# A nanobody at a methionine-centred site on an AraC family regulator

A methionine projecting from a helix was the most distinctive residue of this site on an AraC family transcriptional regulator from Eubacteriales. Its long, flexible, nonpolar side chain offered a surface that a nanobody (VHH) could approach from several sides. All structures here were predicted, and each effect on binding was a computer model's judgement of the interface, not a measurement.

Target sequence: MEIVDVKRENCPAARLIGKSYAQGPDWGQWWSNGWFGKLEALRSLEFNGDAYIGAVHIVDGAPEYWIGRLFPAGTRAPEGFGYVDIEPQEYAVCYLRDREGSDGFYTMDTHNMCLNELSLRGYKRREDSWCLERYNCPRFTTPDENGDIILDYAIAIEK

Starting nanobody: EVQLVESGGGLVQPGGSLTLSCAASGFTFEIYQAAWYRQAPGKKRELVAGVDHGGSTIYMDSVKGRFTISRDNAKNSVYLQMNSLRAEDTAVYYCAATETKGSIWRYDYWGQGTLVTVSS

Residues are numbered sequentially along each chain, not by an antibody scheme. The methionine, target Met108, lay against Asp52, Ser56 and Ile58 of the binder's CDR2 loop and Ile104 of its CDR3. CDR3 also reached a strand surface formed by target Val56, Pro63 and Tyr65, and a loop carrying target Gly24 and Pro25. Each variant made one change to the parent, the best design up to that point, and was compared with it.

## CDR3 along the target's strands and loops

The first variant had phenylalanine in place of Trp105, the CDR3 residue that rested on target Val56, Pro63 and Tyr65. Computed binding went down sharply, and the starting design remained the parent. The variant could not be placed reliably on the target. Phenylalanine kept the aromatic character, so the larger surface of tryptophan's fused rings was probably needed to cover this patch.

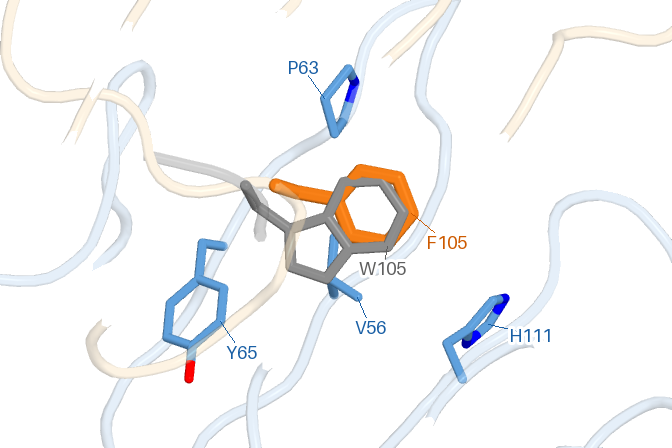
Phenylalanine in place of binder Trp105, with the old side chain gray, the new one orange, and target Val56, Pro63, Tyr65 and His111 blue. In every panel, a dashed line is a polar contact in that particular model; a bond that most other predictions lack is treated as absent in the text.

Next came glutamate in place of Tyr107, a CDR3 residue that only brushed target Gln23 and Met108. Predicted affinity fell steeply, and tyrosine was kept. No dependable binding arrangement emerged. Such light contacts did not explain so large a loss, although the ring may have supported the shape of CDR3 in a way a charged, flexible side chain could not.

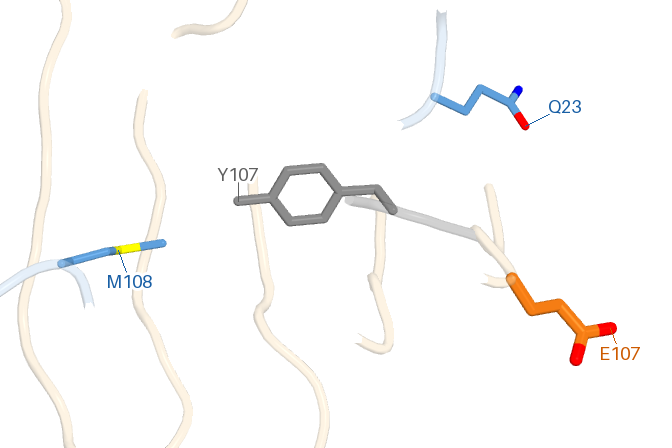
Glutamate in place of binder Tyr107, laid onto the parent's pose beside target Gln23 and Met108.

Glycine in place of Lys101 removed a CDR3 side chain that lay against target Asp103 and formed a salt bridge with it. This variant came out ahead in the prediction and became the parent. Gly101 made only faint contact with target Asp103 and Tyr106. Exposed salt bridges often yield little once the costs of shedding water and immobilizing a lysine are paid, and glycine may also have let the loop bend more comfortably.

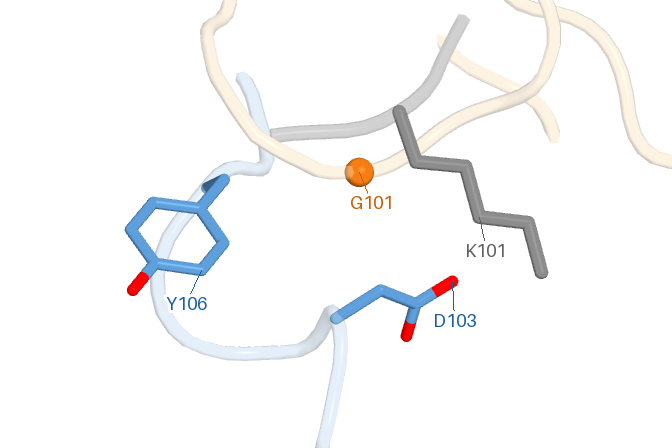
Glycine in place of binder Lys101, with target Asp103 and Tyr106.

## Contacts with target Met108 and Pro25

In CDR2, leucine in place of Ile58 moved the branch point of a side chain that leaned on target Met108. Computed binding was essentially unchanged, so the parent kept isoleucine. Leucine met the same methionine, suggesting that either shape supplied enough nonpolar surface.

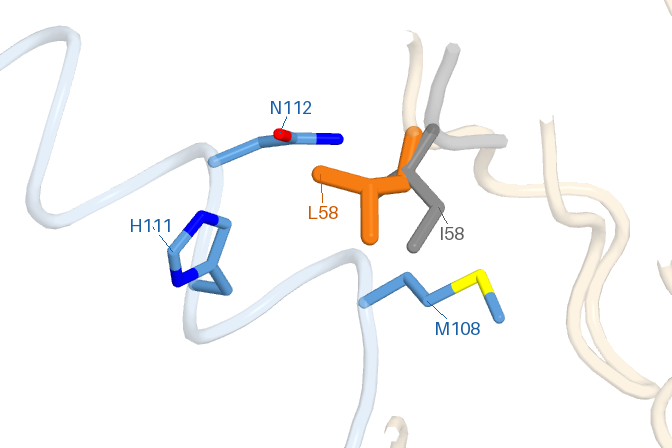
Leucine in place of binder Ile58, with target Met108, His111 and Asn112.

Glycine in place of Ser103 took away the small CDR3 side chain that sat against target Pro25. The change was predicted to diminish binding greatly and was dropped. The nanobody's position became uncertain. Losing the proline contact may have mattered, as may the slackness of a loop that now held three consecutive glycines.

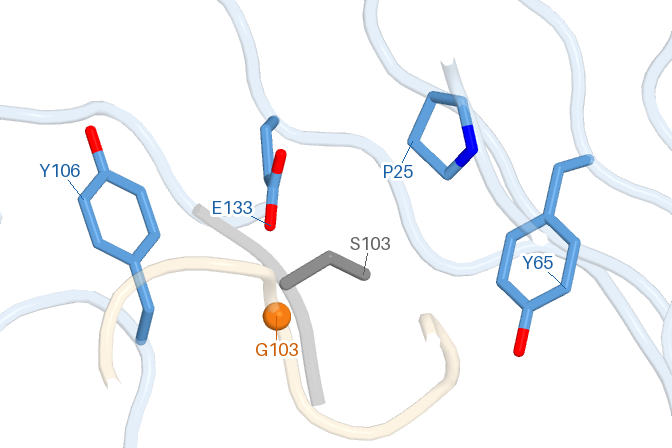
Glycine in place of binder Ser103, with target Pro25, Tyr65, Tyr106 and Glu133.

Another variant carried isoleucine in place of Ser56, a CDR2 residue that touched target Met108 and Asp109 and, in the parent, hydrogen-bonded to that aspartate. It underperformed badly in silico, and serine stayed. No trustworthy complex was obtained. A plausible cause was the exchange of a hydroxyl for a bulky hydrocarbon, which would crowd the carboxylate while offering it no hydrogen bond.

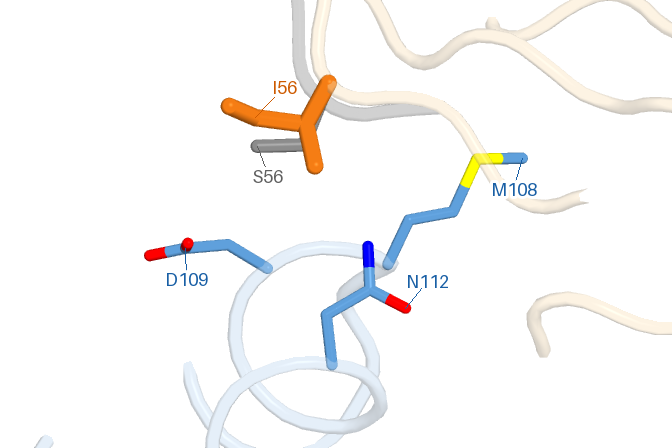
Isoleucine in place of binder Ser56, with target Met108, Asp109 and Asn112.

## The base of CDR2 and the bend of CDR3

Proline in place of Val51 altered a residue near the start of CDR2 that only grazed target Met108. Predicted affinity fell far below that of the parent, which was retained. The model found no convincing placement. Proline lacks a backbone NH and restricts the chain's angles, so it probably distorted the strand leading into the loop.

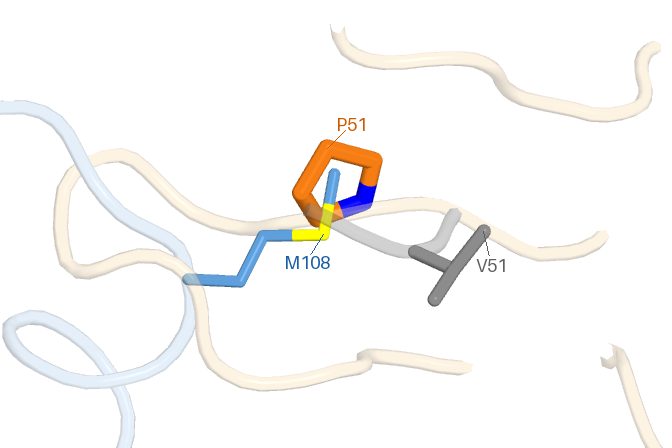
Proline in place of binder Val51, laid onto the parent's pose near target Met108.

Glycine in place of Val51 stripped the side chain from the same binder position, at the fringe of target Met108. This variant came out far behind in the prediction and was set aside. Gly51 still grazed the methionine, but the nanobody shifted. Binder Tyr37, Arg45 and Trp105 gained contacts with target Pro63, Gly61 and His111, respectively, while binder Glu46, Leu47 and Ser103 lost theirs with target Ala62, Pro63 and Pro25. Valine's role therefore seemed structural, holding other residues where they could meet the target.

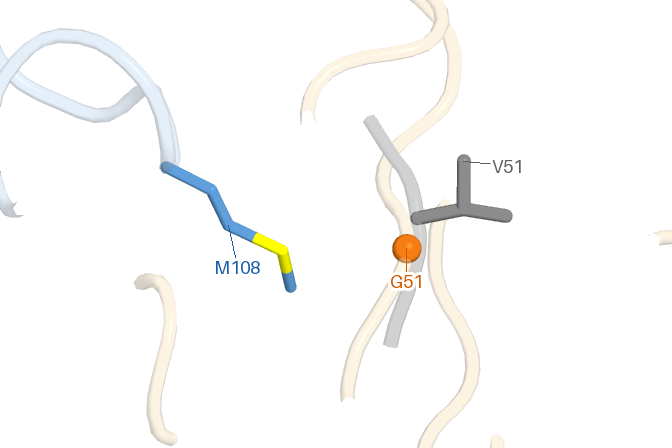
Glycine in place of binder Val51, with target Met108.

One position earlier, valine in place of Gly50 added a side chain where CDR2 had scarcely reached target Met108. Computed binding went down heavily, leaving the parent as it was. With no reliable structure, the cause could only be inferred: valine branches at its beta carbon, right beside the backbone, and may have crowded its neighbours.

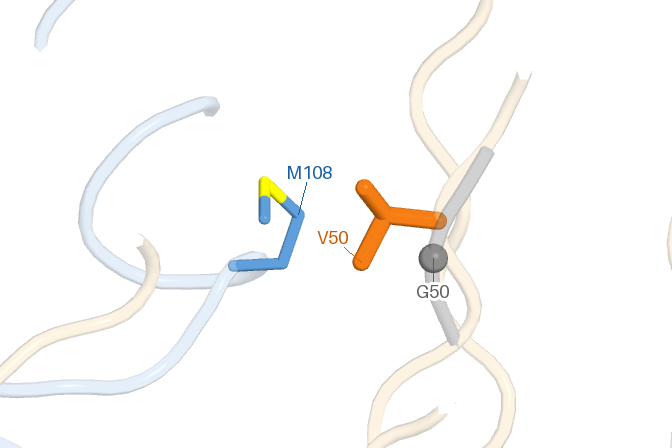
Valine in place of binder Gly50, with target Met108.

Back in CDR3, isoleucine in place of Ser103 put a larger, nonpolar group where serine had met target Pro25. Predicted affinity fell sharply, and the change was not kept. The binding geometry was left unresolved. Since glycine had also fared poorly, the position appeared to suit serine's small size, its hydroxyl, or both.

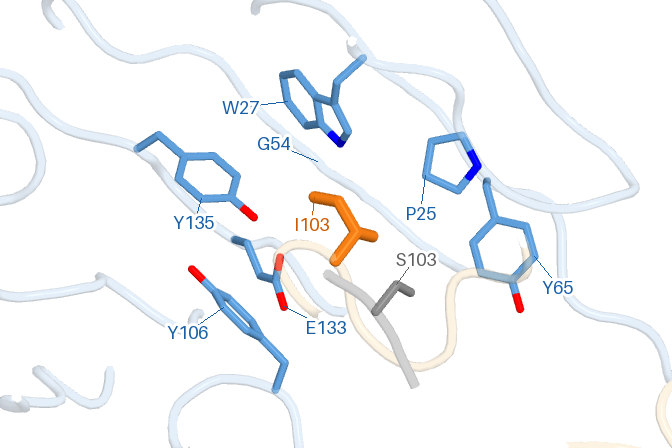
Isoleucine in place of binder Ser103, with target residues including Pro25, Trp27, Tyr65, Tyr106 and Tyr135.

Isoleucine in place of Gly50 returned to the CDR2 position that lightly touched target Met108. The variant underperformed the parent by a wide margin in silico and was discarded. It had no well-defined position on the target. Isoleucine shares valine's beta branch, which again pointed to bulk near the backbone as the difficulty.

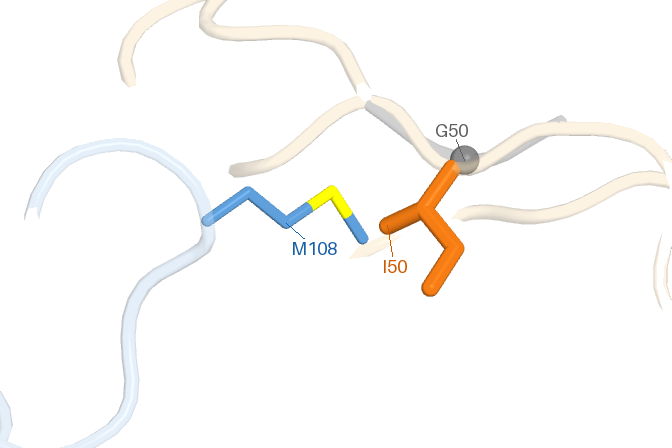
Isoleucine in place of binder Gly50, laid onto the parent's pose near target Met108.

Threonine in place of Gly102 added a small polar side chain to a CDR3 residue in marginal contact with target Tyr106. Computed binding went up, and this variant, carrying both Gly101 and Thr102, became the parent. Threonine touched the tyrosine just as lightly, so the contacts did not account for the gain. It may have steadied the loop by narrowing the range of backbone shapes.

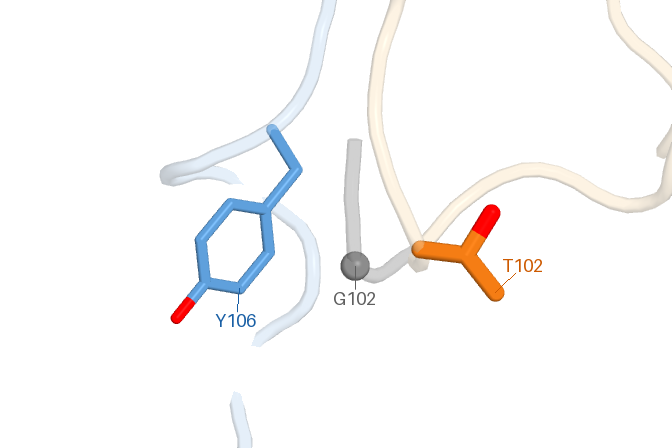
Threonine in place of binder Gly102, with target Tyr106.

On this new parent, arginine in place of Ser103 brought a long, positively charged side chain to the binder's contact with target Pro25. It was predicted to diminish binding severely, and serine was retained. No credible complex resulted. Arginine was probably too large for a spot bordered by the target's aromatic residues.

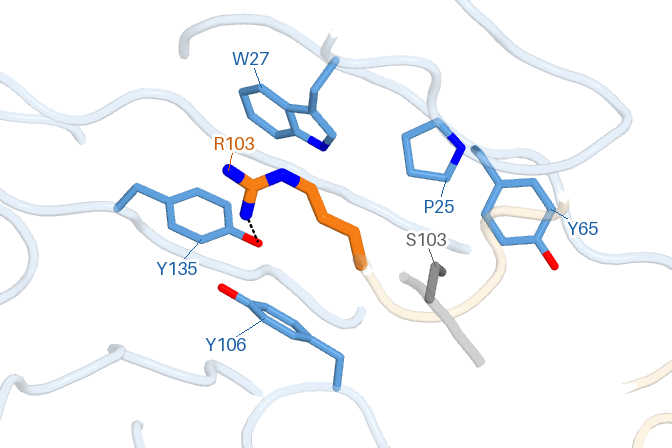
Arginine in place of binder Ser103, with target Pro25, Trp27, Tyr65, Tyr106 and Tyr135.

## CDR2 facing the target helix

Isoleucine in place of Gly50 was then tried with Thr102 present, the binder's glycine still making only glancing contact with target Met108. The variant came out far behind in the prediction and was not carried forward. Its placement was again unreliable, suggesting that the change in CDR3 had not relieved the presumed crowding.

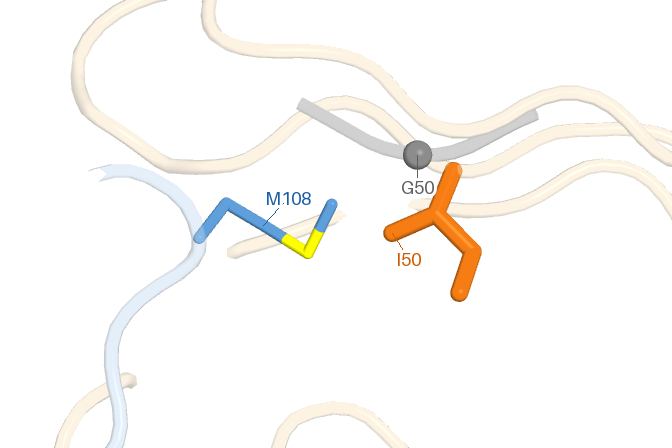
Isoleucine in place of binder Gly50, with target Met108.

Methionine in place of Gly50 put a long, unbranched side chain at that same CDR2 position, on the edge of target Met108. Predicted affinity rose greatly, and the variant became the parent. Binder Met50 now nestled against the target's methionine. Elsewhere, binder Ile58 gained contact with target His111, and backbone-to-backbone hydrogen bonds joined binder Leu47 to target Gly61 and binder Tyr107 to target Gln23. Being slender near the backbone and flexible beyond it, methionine could probably thread into a space that valine and isoleucine could not use. Filling that space may have seated the whole nanobody more closely.

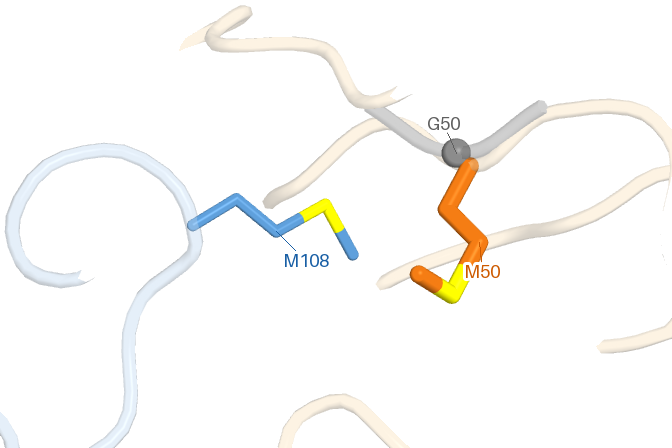
Methionine in place of binder Gly50, with target Met108.

Next door, isoleucine in place of Val51 added one carbon to a binder residue that only skimmed target Met108. Predicted affinity held about level, and valine stayed. Isoleucine's contact was equally slight. Unlike proline and glycine, it preserved a nonpolar, beta-branched side chain, which likely sufficed to support the strand.

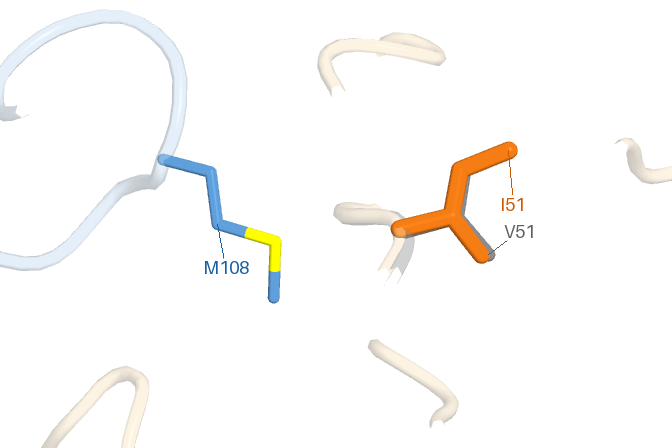
Isoleucine in place of binder Val51, with target Met108.

Tryptophan in place of Asp52 replaced a CDR2 residue that lay against target Met108 and hydrogen-bonded to the backbone of both Met108 and Asp109. Computed binding went down steeply, and aspartate was kept. The model could not settle on a bound arrangement. A short carboxylate is well suited to accepting hydrogen bonds from exposed NH groups at the start of a helix. Tryptophan could not do that job and was probably too bulky as well.

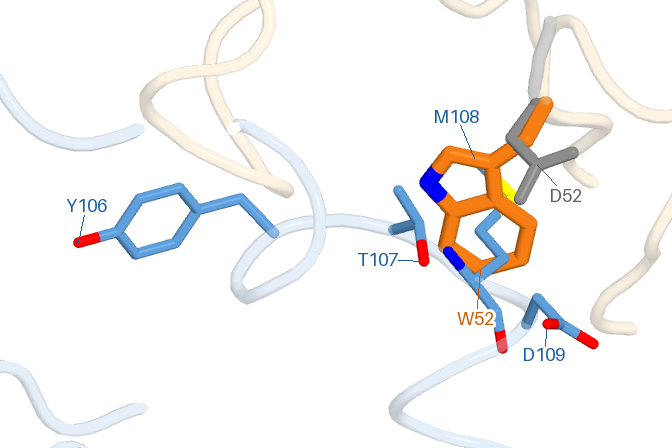
Tryptophan in place of binder Asp52, laid onto the parent's pose with target Tyr106, Thr107, Met108 and Asp109.

## The interface as a whole

The best design of the series carried methionine in place of Gly50, glycine in place of Lys101 and threonine in place of Gly102. It far outperformed the starting nanobody in silico, and its interface was predicted with confidence.

Final nanobody: EVQLVESGGGLVQPGGSLTLSCAASGFTFEIYQAAWYRQAPGKKRELVAMVDHGGSTIYMDSVKGRFTISRDNAKNSVYLQMNSLRAEDTAVYYCAATETGTSIWRYDYWGQGTLVTVSS

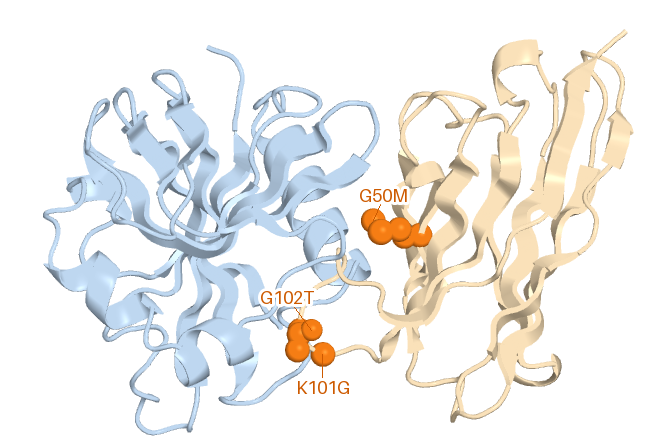
The whole final complex, with the target pale blue, the binder pale orange and the side chains that differ from the start as orange spheres.

The predictions favored a binder that enclosed target Met108. That meant a long, unbranched methionine at binder position 50 and isoleucine or leucine at 58, with Gln33 and Ile104, neither of which was varied, completing the enclosure. Small polar residues were preferred along its rim: binder Asp52 for the helix backbone and Ser56 for target Asp109. Behind them, valine or isoleucine at binder position 51 appeared to brace CDR2.

In CDR3, the predictions favored tryptophan at 105 over target Val56, Pro63 and Tyr65, serine at 103 against target Pro25, and tyrosine at 107 beside target Gln23. Glycine at 101 and threonine at 102 were preferred despite making little contact, and the salt bridge to target Asp103 was dispensable.

The binder changes to avoid, by the same predictions, were beta-branched residues at 50, proline or glycine at 51, bulky nonpolar groups at 52 or 56, removal or enlargement of the side chain at 103, a smaller ring at 105 and glutamate at 107. Added bulk raised predicted affinity most where it could reach the target's methionine while leaving the nearby hydrogen bonds intact.